# Nanobody variants against a bacterial ferredoxin

Target, a bacterial ferredoxin: MTYVIGSECVDVMDKSCVQECPVDCIYEGARMLYINPDECVDCGACKPACRVEAIYWEGDLPDDQHQHLGDNAAFFHQVLPGRVAPLGSPGGAAAVGPIGVDTPLVAAIPVECP

Starting nanobody, numbered sequentially along its chain: QVQLQESGGGLVQAGGSLRLSCTTSGFTSKNIVLSWFRQAPGEEREFVGAILYSNPGTYYADSVKGRFTISRDNAKNTFYLQMNSLKTEDTAVYYCAAEEYLIYWYYPETYWGQGTQVTVSS

The predicted pose of the binder on its target:
Amino acid sequence: MTYVIGSECVDVMDKSCVQECPVDCIYEGARMLYINPDECVDCGACKPACRVEAIYWEGDLPDDQHQHLGDNAAFFHQVLPGRVAPLGSPGGAAAVGPIGVDTPLVAAIPVECP
Amino acid sequence: QVQLQESGGGLVQAGGSLRLSCTTSGFTSKNIVLSWFRQAPGEEREFVGAILYSNPGTYYADSVKGRFTISRDNAKNTFYLQMNSLKTEDTAVYYCAAEEYLIYWYYPETYWGQGTQVTVSS
Repeated sequence: MTYVIGSECVDVMDKSCVQECPVDCIYEGARMLYINPDECVDCGACKPACRVEAIYWEGDLPDDQHQHLGDNAAFFHQVLPGRVAPLGSPGGAAAVGPIGVDTPLVAAIPVECP
Repeated sequence: QVQLQESGGGLVQAGGSLRLSCTTSGFTSKNIVLSWFRQAPGEEREFVGAILYSNPGTYYADSVKGRFTISRDNAKNTFYLQMNSLKTEDTAVYYCAAEEYLIYWYYPETYWGQGTQVTVSS
């Protein structure tokens, strides 16, 4: 089981959750943060830290957020736009810093800011 | 079974336009990202752009932004790549792809078409 960051994070990127993850498995894209499900240890500390309540335990994921279960994983396992290899499991977000790109799913979401 | 089939490839002069189509079938979810990719000989496959299947939203690679437009017609099970202001460097095999996000799976299922050749002559 893992925790999942959903659409409430898009264009907000509160980042309060990053400091709470004991294994540093929360990575920064351009518009959103992503939890690496292969590194996550299911501790739950990230969920209450998020100011916009964007983080869900997998078992509580709302119907309208289910695409993010696959998409958080895809951030690490698929080749992102403009890159040449998947990120895999780097062993911590601090080791690689901000990634600066998103999955196609997130990148295609319209910007809601007037 | 999910299937994708490209059509509309061909030879076109630089500065010209071409529209590719991708017919789709077999989706079991509405959570789908529809994408175009391309691959020139001897190069890595390159992301071109994407459109959300059920919601508004598109995204384009910087190399094609402003020249290419992706659209969809779900009633016809088809999405399109309109390529304008074509350059010789746009020459490639173009693939349509779909990522289907299922409720019970950790990973999206990715499906590919077989490709259609686009050749831009100078």

All structures and binding outcomes here are computed predictions, not measurements.

## Trial 1

What does L52H + T58S + I103V + Y106F do to the starting nanobody?

Result: Predicted binding is much weaker. In CDR3, Phe106 lacks the hydroxyl that likely lets tyrosine hydrogen bond to target Glu58. In CDR2, polar histidine replaces a leucine resting against target Leu105 and Ala108. Either could matter, but the variant has no reliable modelled position. The start remains the working design.

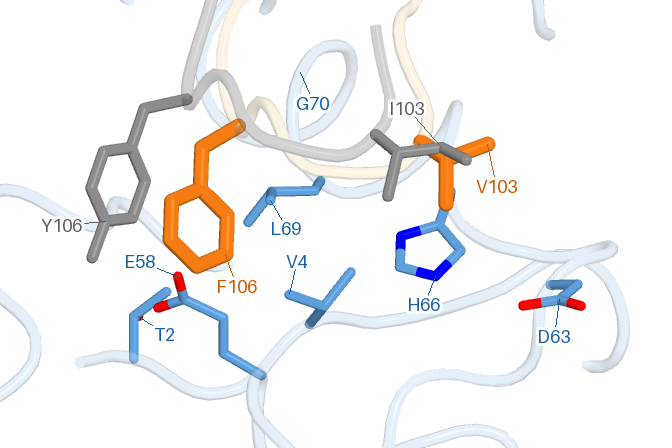
Y106F + I103V overlaid on the starting pose near target Glu58 and His66, with old side chains gray, new ones orange and target residues blue. These views use one predicted model apiece and draw its polar contacts as dashes; the discussion ignores those that don't recur across predictions.

## Trial 2

How does G57A + Y101N + Y107R fare?

Result: A large predicted loss. The binder gives up two CDR3 rings: Tyr101, which lies against target Gln67 and Gly70 and hydrogen bonds to Asp71, and Tyr107, which meets target Ala73 and His77. Asparagine and arginine may cover this helical surface poorly, though their contacts are uncertain.

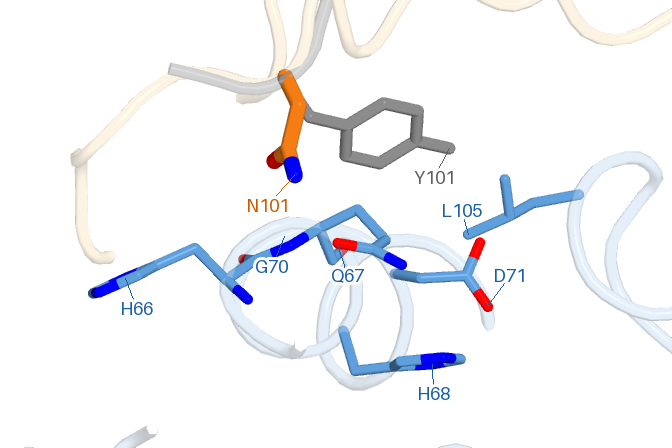
Y101N overlaid on the starting pose near target Gln67, Gly70 and Asp71.

## Trial 3

What follows from I103T + Y106L + Y107H, all in CDR3?

Result: Much weaker predicted binding. Threonine offers target His66 less nonpolar surface than isoleucine, leucine's side chain cannot hydrogen bond to target Glu58, and histidine presents a smaller ring to target Ala73 and His77. Without a dependable pose, these remain possible causes.

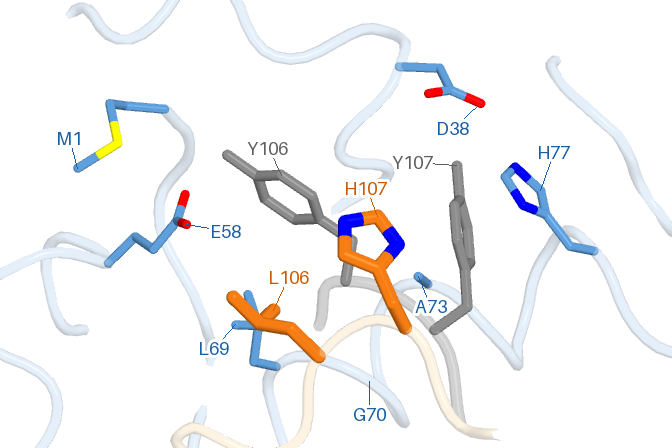
Y106L + Y107H overlaid on the starting pose near target Glu58, Ala73 and His77.

## Trial 4

What is the effect of Y53R + I103K + W105S?

Result: Predicted binding is weaker. Binder Tyr53 has no consistent partner, Ile103 leans on target His66, and Trp105 only grazes target Leu69. The variant cannot be placed reliably, and these few contacts do not explain the loss.

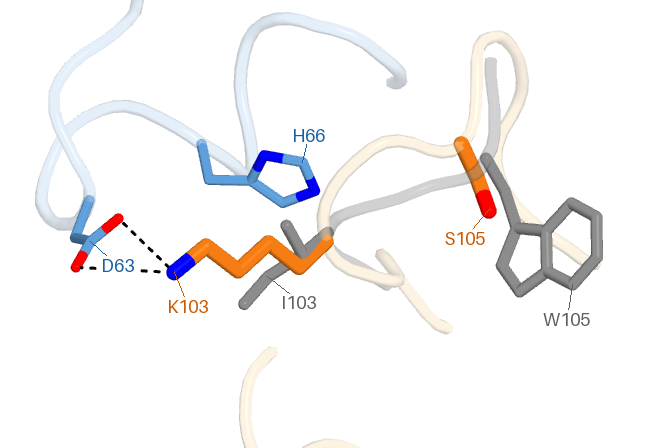
I103K + W105S with target Asp63 and His66.

## Trial 5

How does CDR3 respond to E99R + Y101R + I103Y?

Result: The predicted loss is large. Arg101 could in principle pair with target Asp71, but no trustworthy pose supports that. Removing the binder's Tyr101 ring may be costly, as may crowding target His66 with a tyrosine.

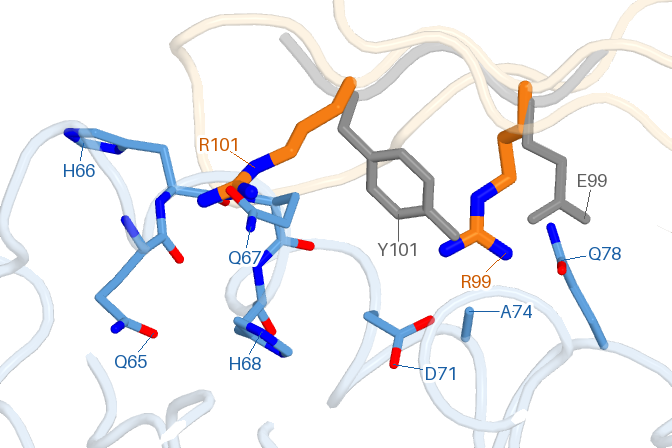
Y101R + E99R overlaid on the starting pose near target Gln67, Asp71 and Gln78.

## Trial 6

What happens with A50L + E99Q + Y107H + T110Y?

Result: Binding is predicted to be far weaker. Binder Ala50 sits just within reach of target Pro104, and binder Thr110 hydrogen bonds to target Gln78. Larger residues may fit neither spot, while position 107 loses ring surface. The new contacts are unresolved.

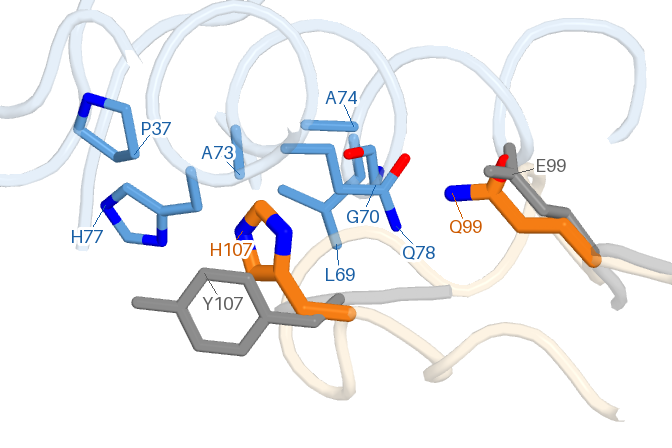
Y107H + E99Q overlaid on the starting pose near target Ala73, His77 and Gln78.

## Trial 7

Where does Y59K + I103V + Y107W lead?

Result: To a large predicted loss. In CDR2, Tyr59 covers target Pro81, Ala107 and Ala108, a nonpolar patch that probably suits charged lysine poorly. Tryptophan may also be too bulky at binder position 107, though no clear pose emerges.

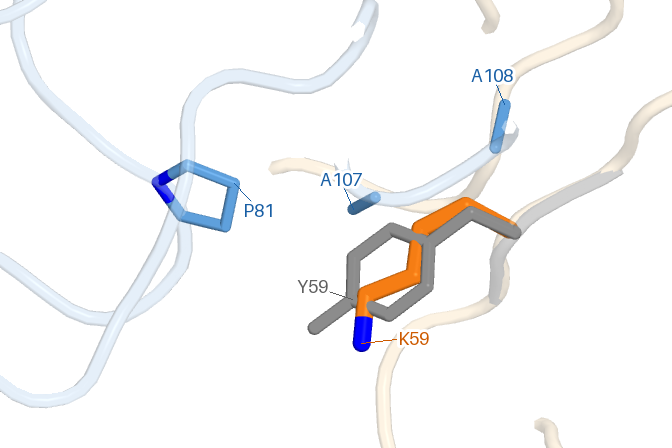
Y59K overlaid on the starting pose near target Pro81, Ala107 and Ala108.

## Trial 8

What comes of Y59I + Y106R + Y107P?

Result: Predicted binding is stronger, and this becomes the working design. Binder Arg106 turns the hydrogen bond with target Glu58 into a salt bridge, and its long side chain lies along target Pro37, Leu69 and Ala73. Binder Tyr101 also picks up target Leu105. These additions may outweigh what the smaller residues give up: Ile59 loses target Pro81, and Pro107 keeps target His77 but loses Ala73.

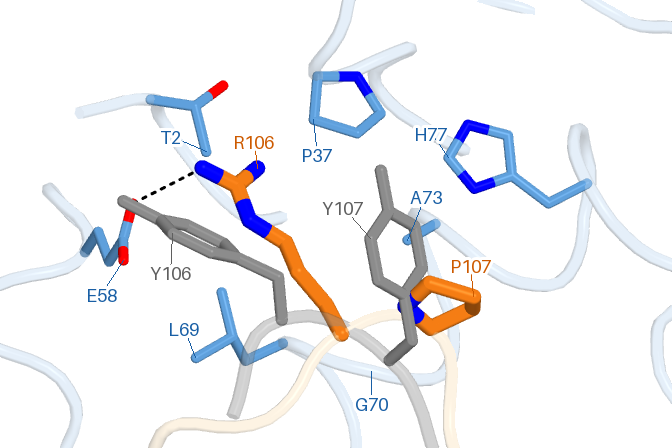
Y106R + Y107P with target Pro37, Glu58, Leu69 and His77.

## Trial 9

How does L52G + T58N + I59F + Y101F compare with the working design?

Result: It shows a large predicted loss. Glycine removes the CDR2 side chain that meets target Leu105 and Ala108, and Phe101 lacks a hydroxyl to offer target Asp71. Binder Thr58 bonds to target Ala108 through its backbone, which asparagine could also do, but the variant's placement is uncertain.

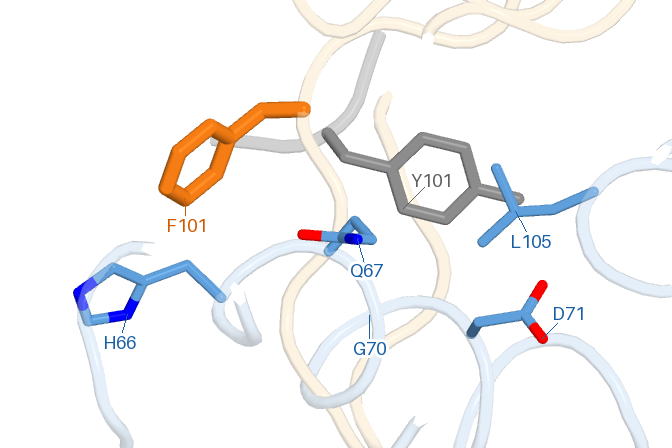
Y101F overlaid on the working design's pose near target Asp71 and Leu105.

## Trial 10

What does S54D + W105S + R106Y change?

Result: Predicted binding becomes much weaker. Binder Ser54 and Trp105 make little or no contact, so suspicion falls on position 106, where neutral tyrosine cannot keep the salt bridge to target Glu58. There is no reliable structure to confirm this.

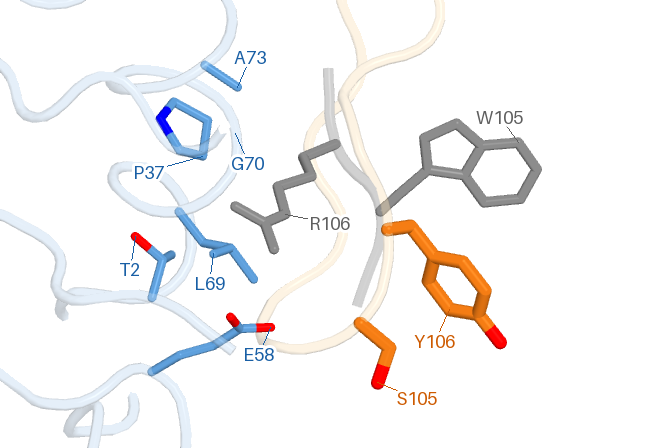
R106Y + W105S overlaid on the working design's pose near target Glu58 and Gly70.

## Trial 11

How does N31T + L52I + P107E, one replacement per CDR, turn out?

Result: A large loss is predicted. The old residues touch target Gln67, the Leu105 and Ala108 patch, and His77, respectively. Isoleucine branches nearer the backbone than leucine and may fit differently, while removing proline may loosen CDR3. The new arrangement is too uncertain to tell.

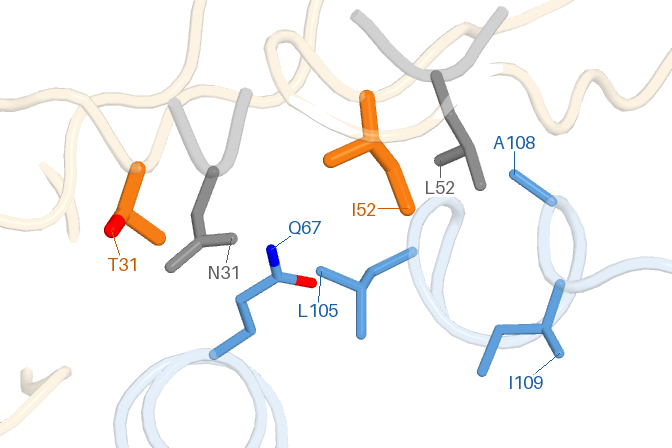
L52I + N31T with target Gln67, Leu105 and Ala108.

## Trial 12

What is the outcome of N31D + R106Y + P107Y?

Result: Weaker predicted binding. Asp31 in CDR1 gains a hydrogen bond to target His66, and Tyr107 in CDR3 gains one to target Asp38. However, binder Tyr106 holds target Glu58 by a hydrogen bond in place of a salt bridge, suggesting that the charge pair outweighs those additions.

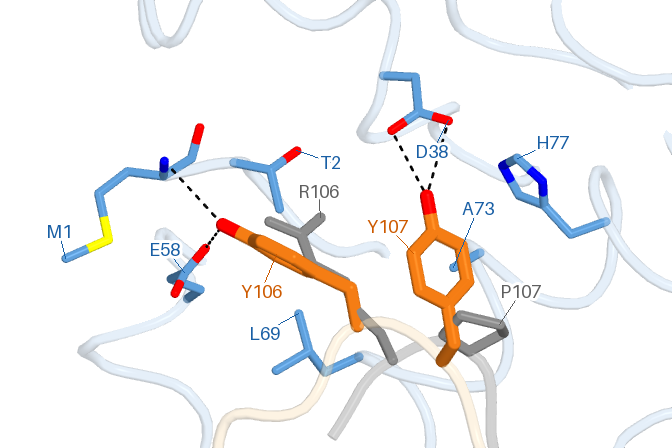
R106Y + P107Y with target Asp38, Glu58 and His77.

## Trial 13

What does N31D + I59Y + E99I bring?

Result: A predicted gain, and all three replacements carry forward. Binder Asp31 again hydrogen bonds to target His66, now with the binder's Arg106 intact. The restored Tyr59 ring reaches target Pro81, which isoleucine misses. Binder Ile99 only brushes target Gln78 and Pro104. Their separate contributions are unknown.

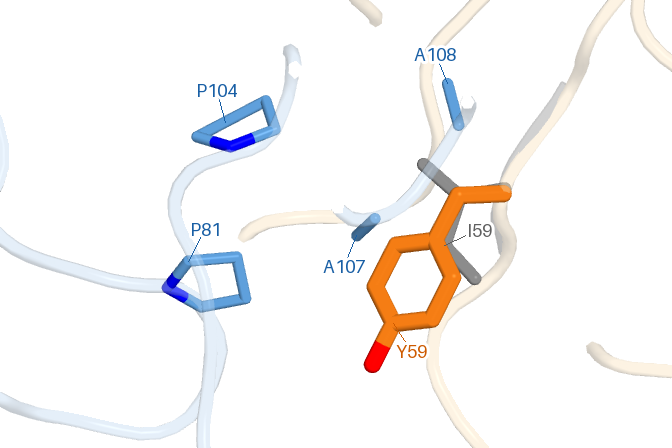
I59Y with target Pro81, Ala107 and Ala108.

## Trial 14

How does the working design respond to Y53L + I103K + W105S + P107Y?

Result: Predicted binding is stronger, so all four replacements are kept. Binder Lys103 stays against target His66 and adds a salt bridge to Asp63. Binder Tyr107 hydrogen bonds to target Asp38 and covers Ala73 and His77. The binder's Leu53 and Ser105 make little or no contact, while its Asp31 and Pro108 let go of target Gln67 and Ala74, respectively.

Engaging more acidic residues plausibly helps. Yet I103K + W105S also appears in Trial 4's predicted loss, so the accompanying residues seem to matter.

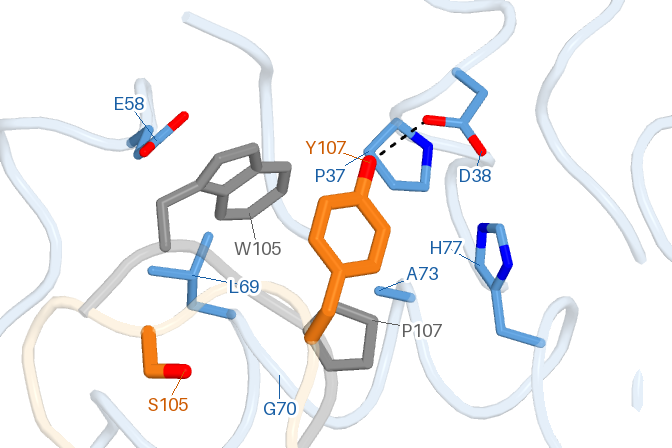
P107Y + W105S with target Asp38, Leu69, Ala73 and His77.

## Trial 15

What follows from I99E + Y104G + R106Y in CDR3?

Result: Far weaker predicted binding. Binder Glu99 gains a hydrogen bond to target Gln78 and binder Pro108 regains target Ala74, but the salt bridge to target Glu58 again gives way to a hydrogen bond. That is a likely cost, and glycine at 104 may also make the loop too flexible.

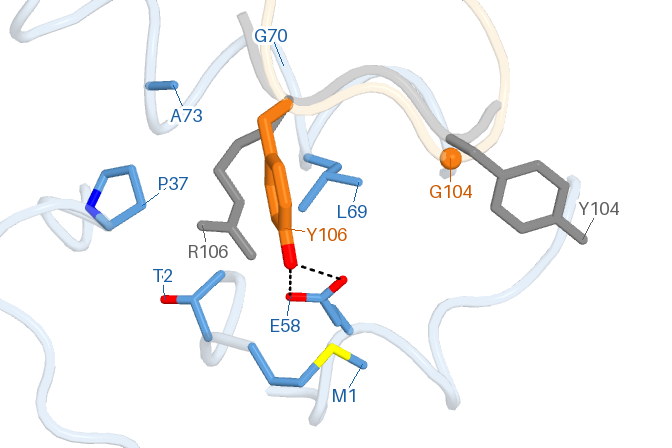
R106Y + Y104G with target Pro37, Glu58 and Leu69.

## Trial 16

How does G57W + Y101S + P108H fare?

Result: The variant takes a large predicted loss. Serine is probably too short to replace binder Tyr101 across target Gln67, Gly70, Asp71 and Leu105. Tryptophan adds bulk to CDR2 near target Pro110, and histidine replaces a compact proline against target Gly70. No settled pose separates these effects.

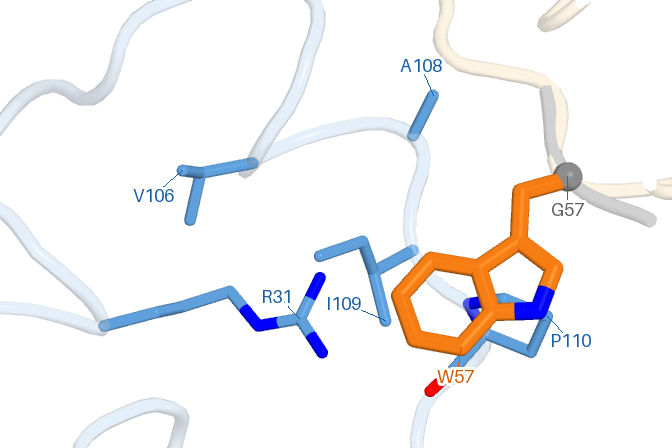
G57W overlaid on the working design's pose near target Ala108 and Pro110.

## Trial 17

What happens with Y101P + R106F + P108T?

Result: Predicted binding weakens greatly. The new side chains can supply neither the hydrogen bond to target Asp71 nor the salt bridge to Glu58. Relocating a proline may also reshape CDR3, though the resulting geometry is unclear.

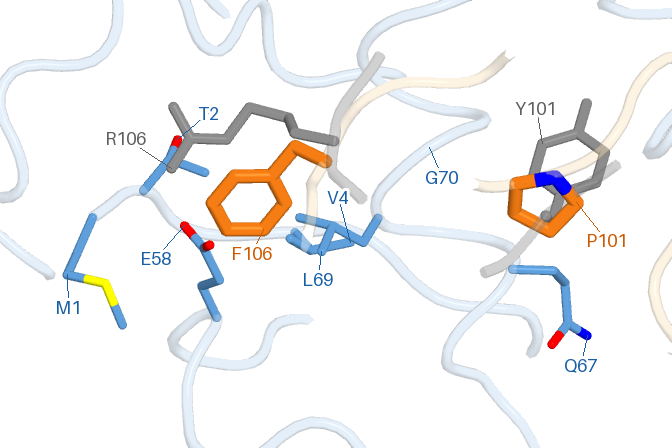
R106F + Y101P overlaid on the working design's pose near target Glu58 and Gln67.

## Trial 18

What is the effect of L52F + Y59K + R106K + P108M?

Result: A large predicted loss. Binder Lys106 keeps the positive charge but lacks arginine's broad hydrogen bonding group. CDR2 meanwhile brings extra bulk and a charge to the nonpolar patch around target Ala108. With no credible pose, lysine at 106 cannot be judged on its own.

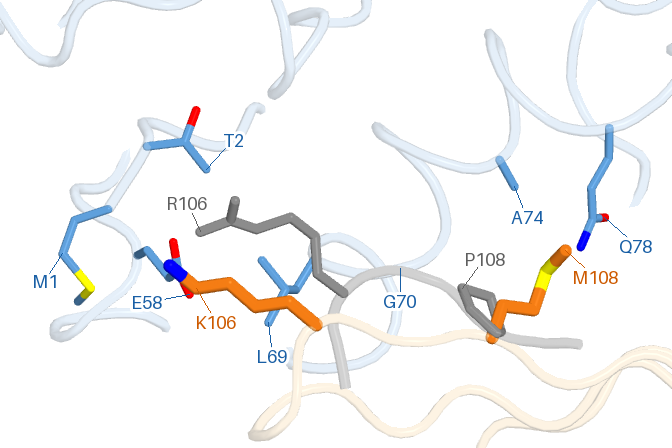
R106K + P108M overlaid on the working design's pose near target Glu58 and Gly70.

## Trial 19

Where does P56V + Y101H + K103T + Y107N lead?

Result: To much weaker predicted binding. Binder Pro56 is peripheral, but the other replacements shorten the side chains that reach target Asp71, Asp63 and Asp38. Those links probably suffer, although the new contacts cannot be assigned.

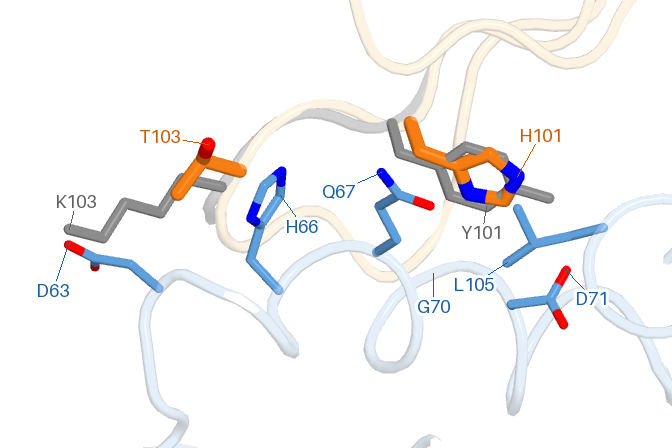
Y101H + K103T with target Asp63, His66 and Asp71.

## Which design ranks highest?

The Trial 14 design does, differing from the start by N31D + Y53L + E99I + I103K + W105S + Y106R. Its predicted binding is much stronger than the start's, and its interface is modelled with moderate confidence.

Final sequence: QVQLQESGGGLVQAGGSLRLSCTTSGFTSKDIVLSWFRQAPGEEREFVGAILLSNPGTYYADSVKGRFTISRDNAKNTFYLQMNSLKTEDTAVYYCAAIEYLKYSRYPETYWGQGTQVTVSS

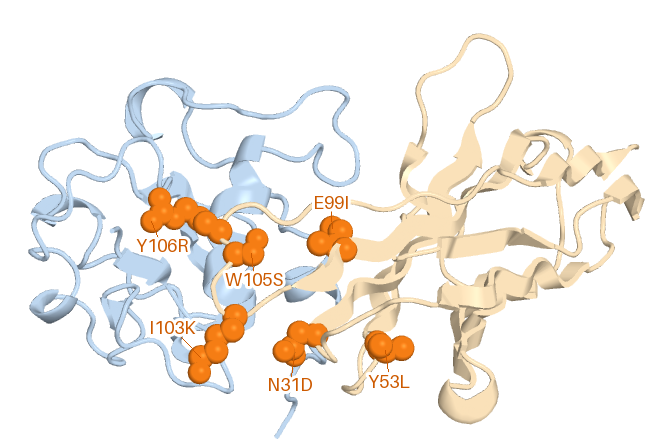
The final complex, with the target pale blue, the binder pale orange and side chains that differ from the start as orange spheres.

## What does this target want from a binder?

The predictions favor a CDR3 that meets acidic residues with positive charges and tyrosines: Arg106 for target Glu58, Lys103 for target Asp63, Tyr101 for target Asp71 and Tyr107 for target Asp38. Both rings also cover helical surface, as does the binder's compact Pro108. Binder Asp31 and Thr110 add hydrogen bonds to target His66 and Gln78.

On the target's nonpolar patch of Pro81, Pro104, Leu105, Ala107 and Ala108, they favor aliphatic and aromatic side chains: binder Val33, Phe47, Leu52 and Tyr59, beside the backbone hydrogen bond from Thr58.

They argue against replacing the binder's Leu52, Tyr101, Arg106 or Pro108, or putting lysine at 59. Every variant that does so shows a predicted loss, although none tests such a replacement alone.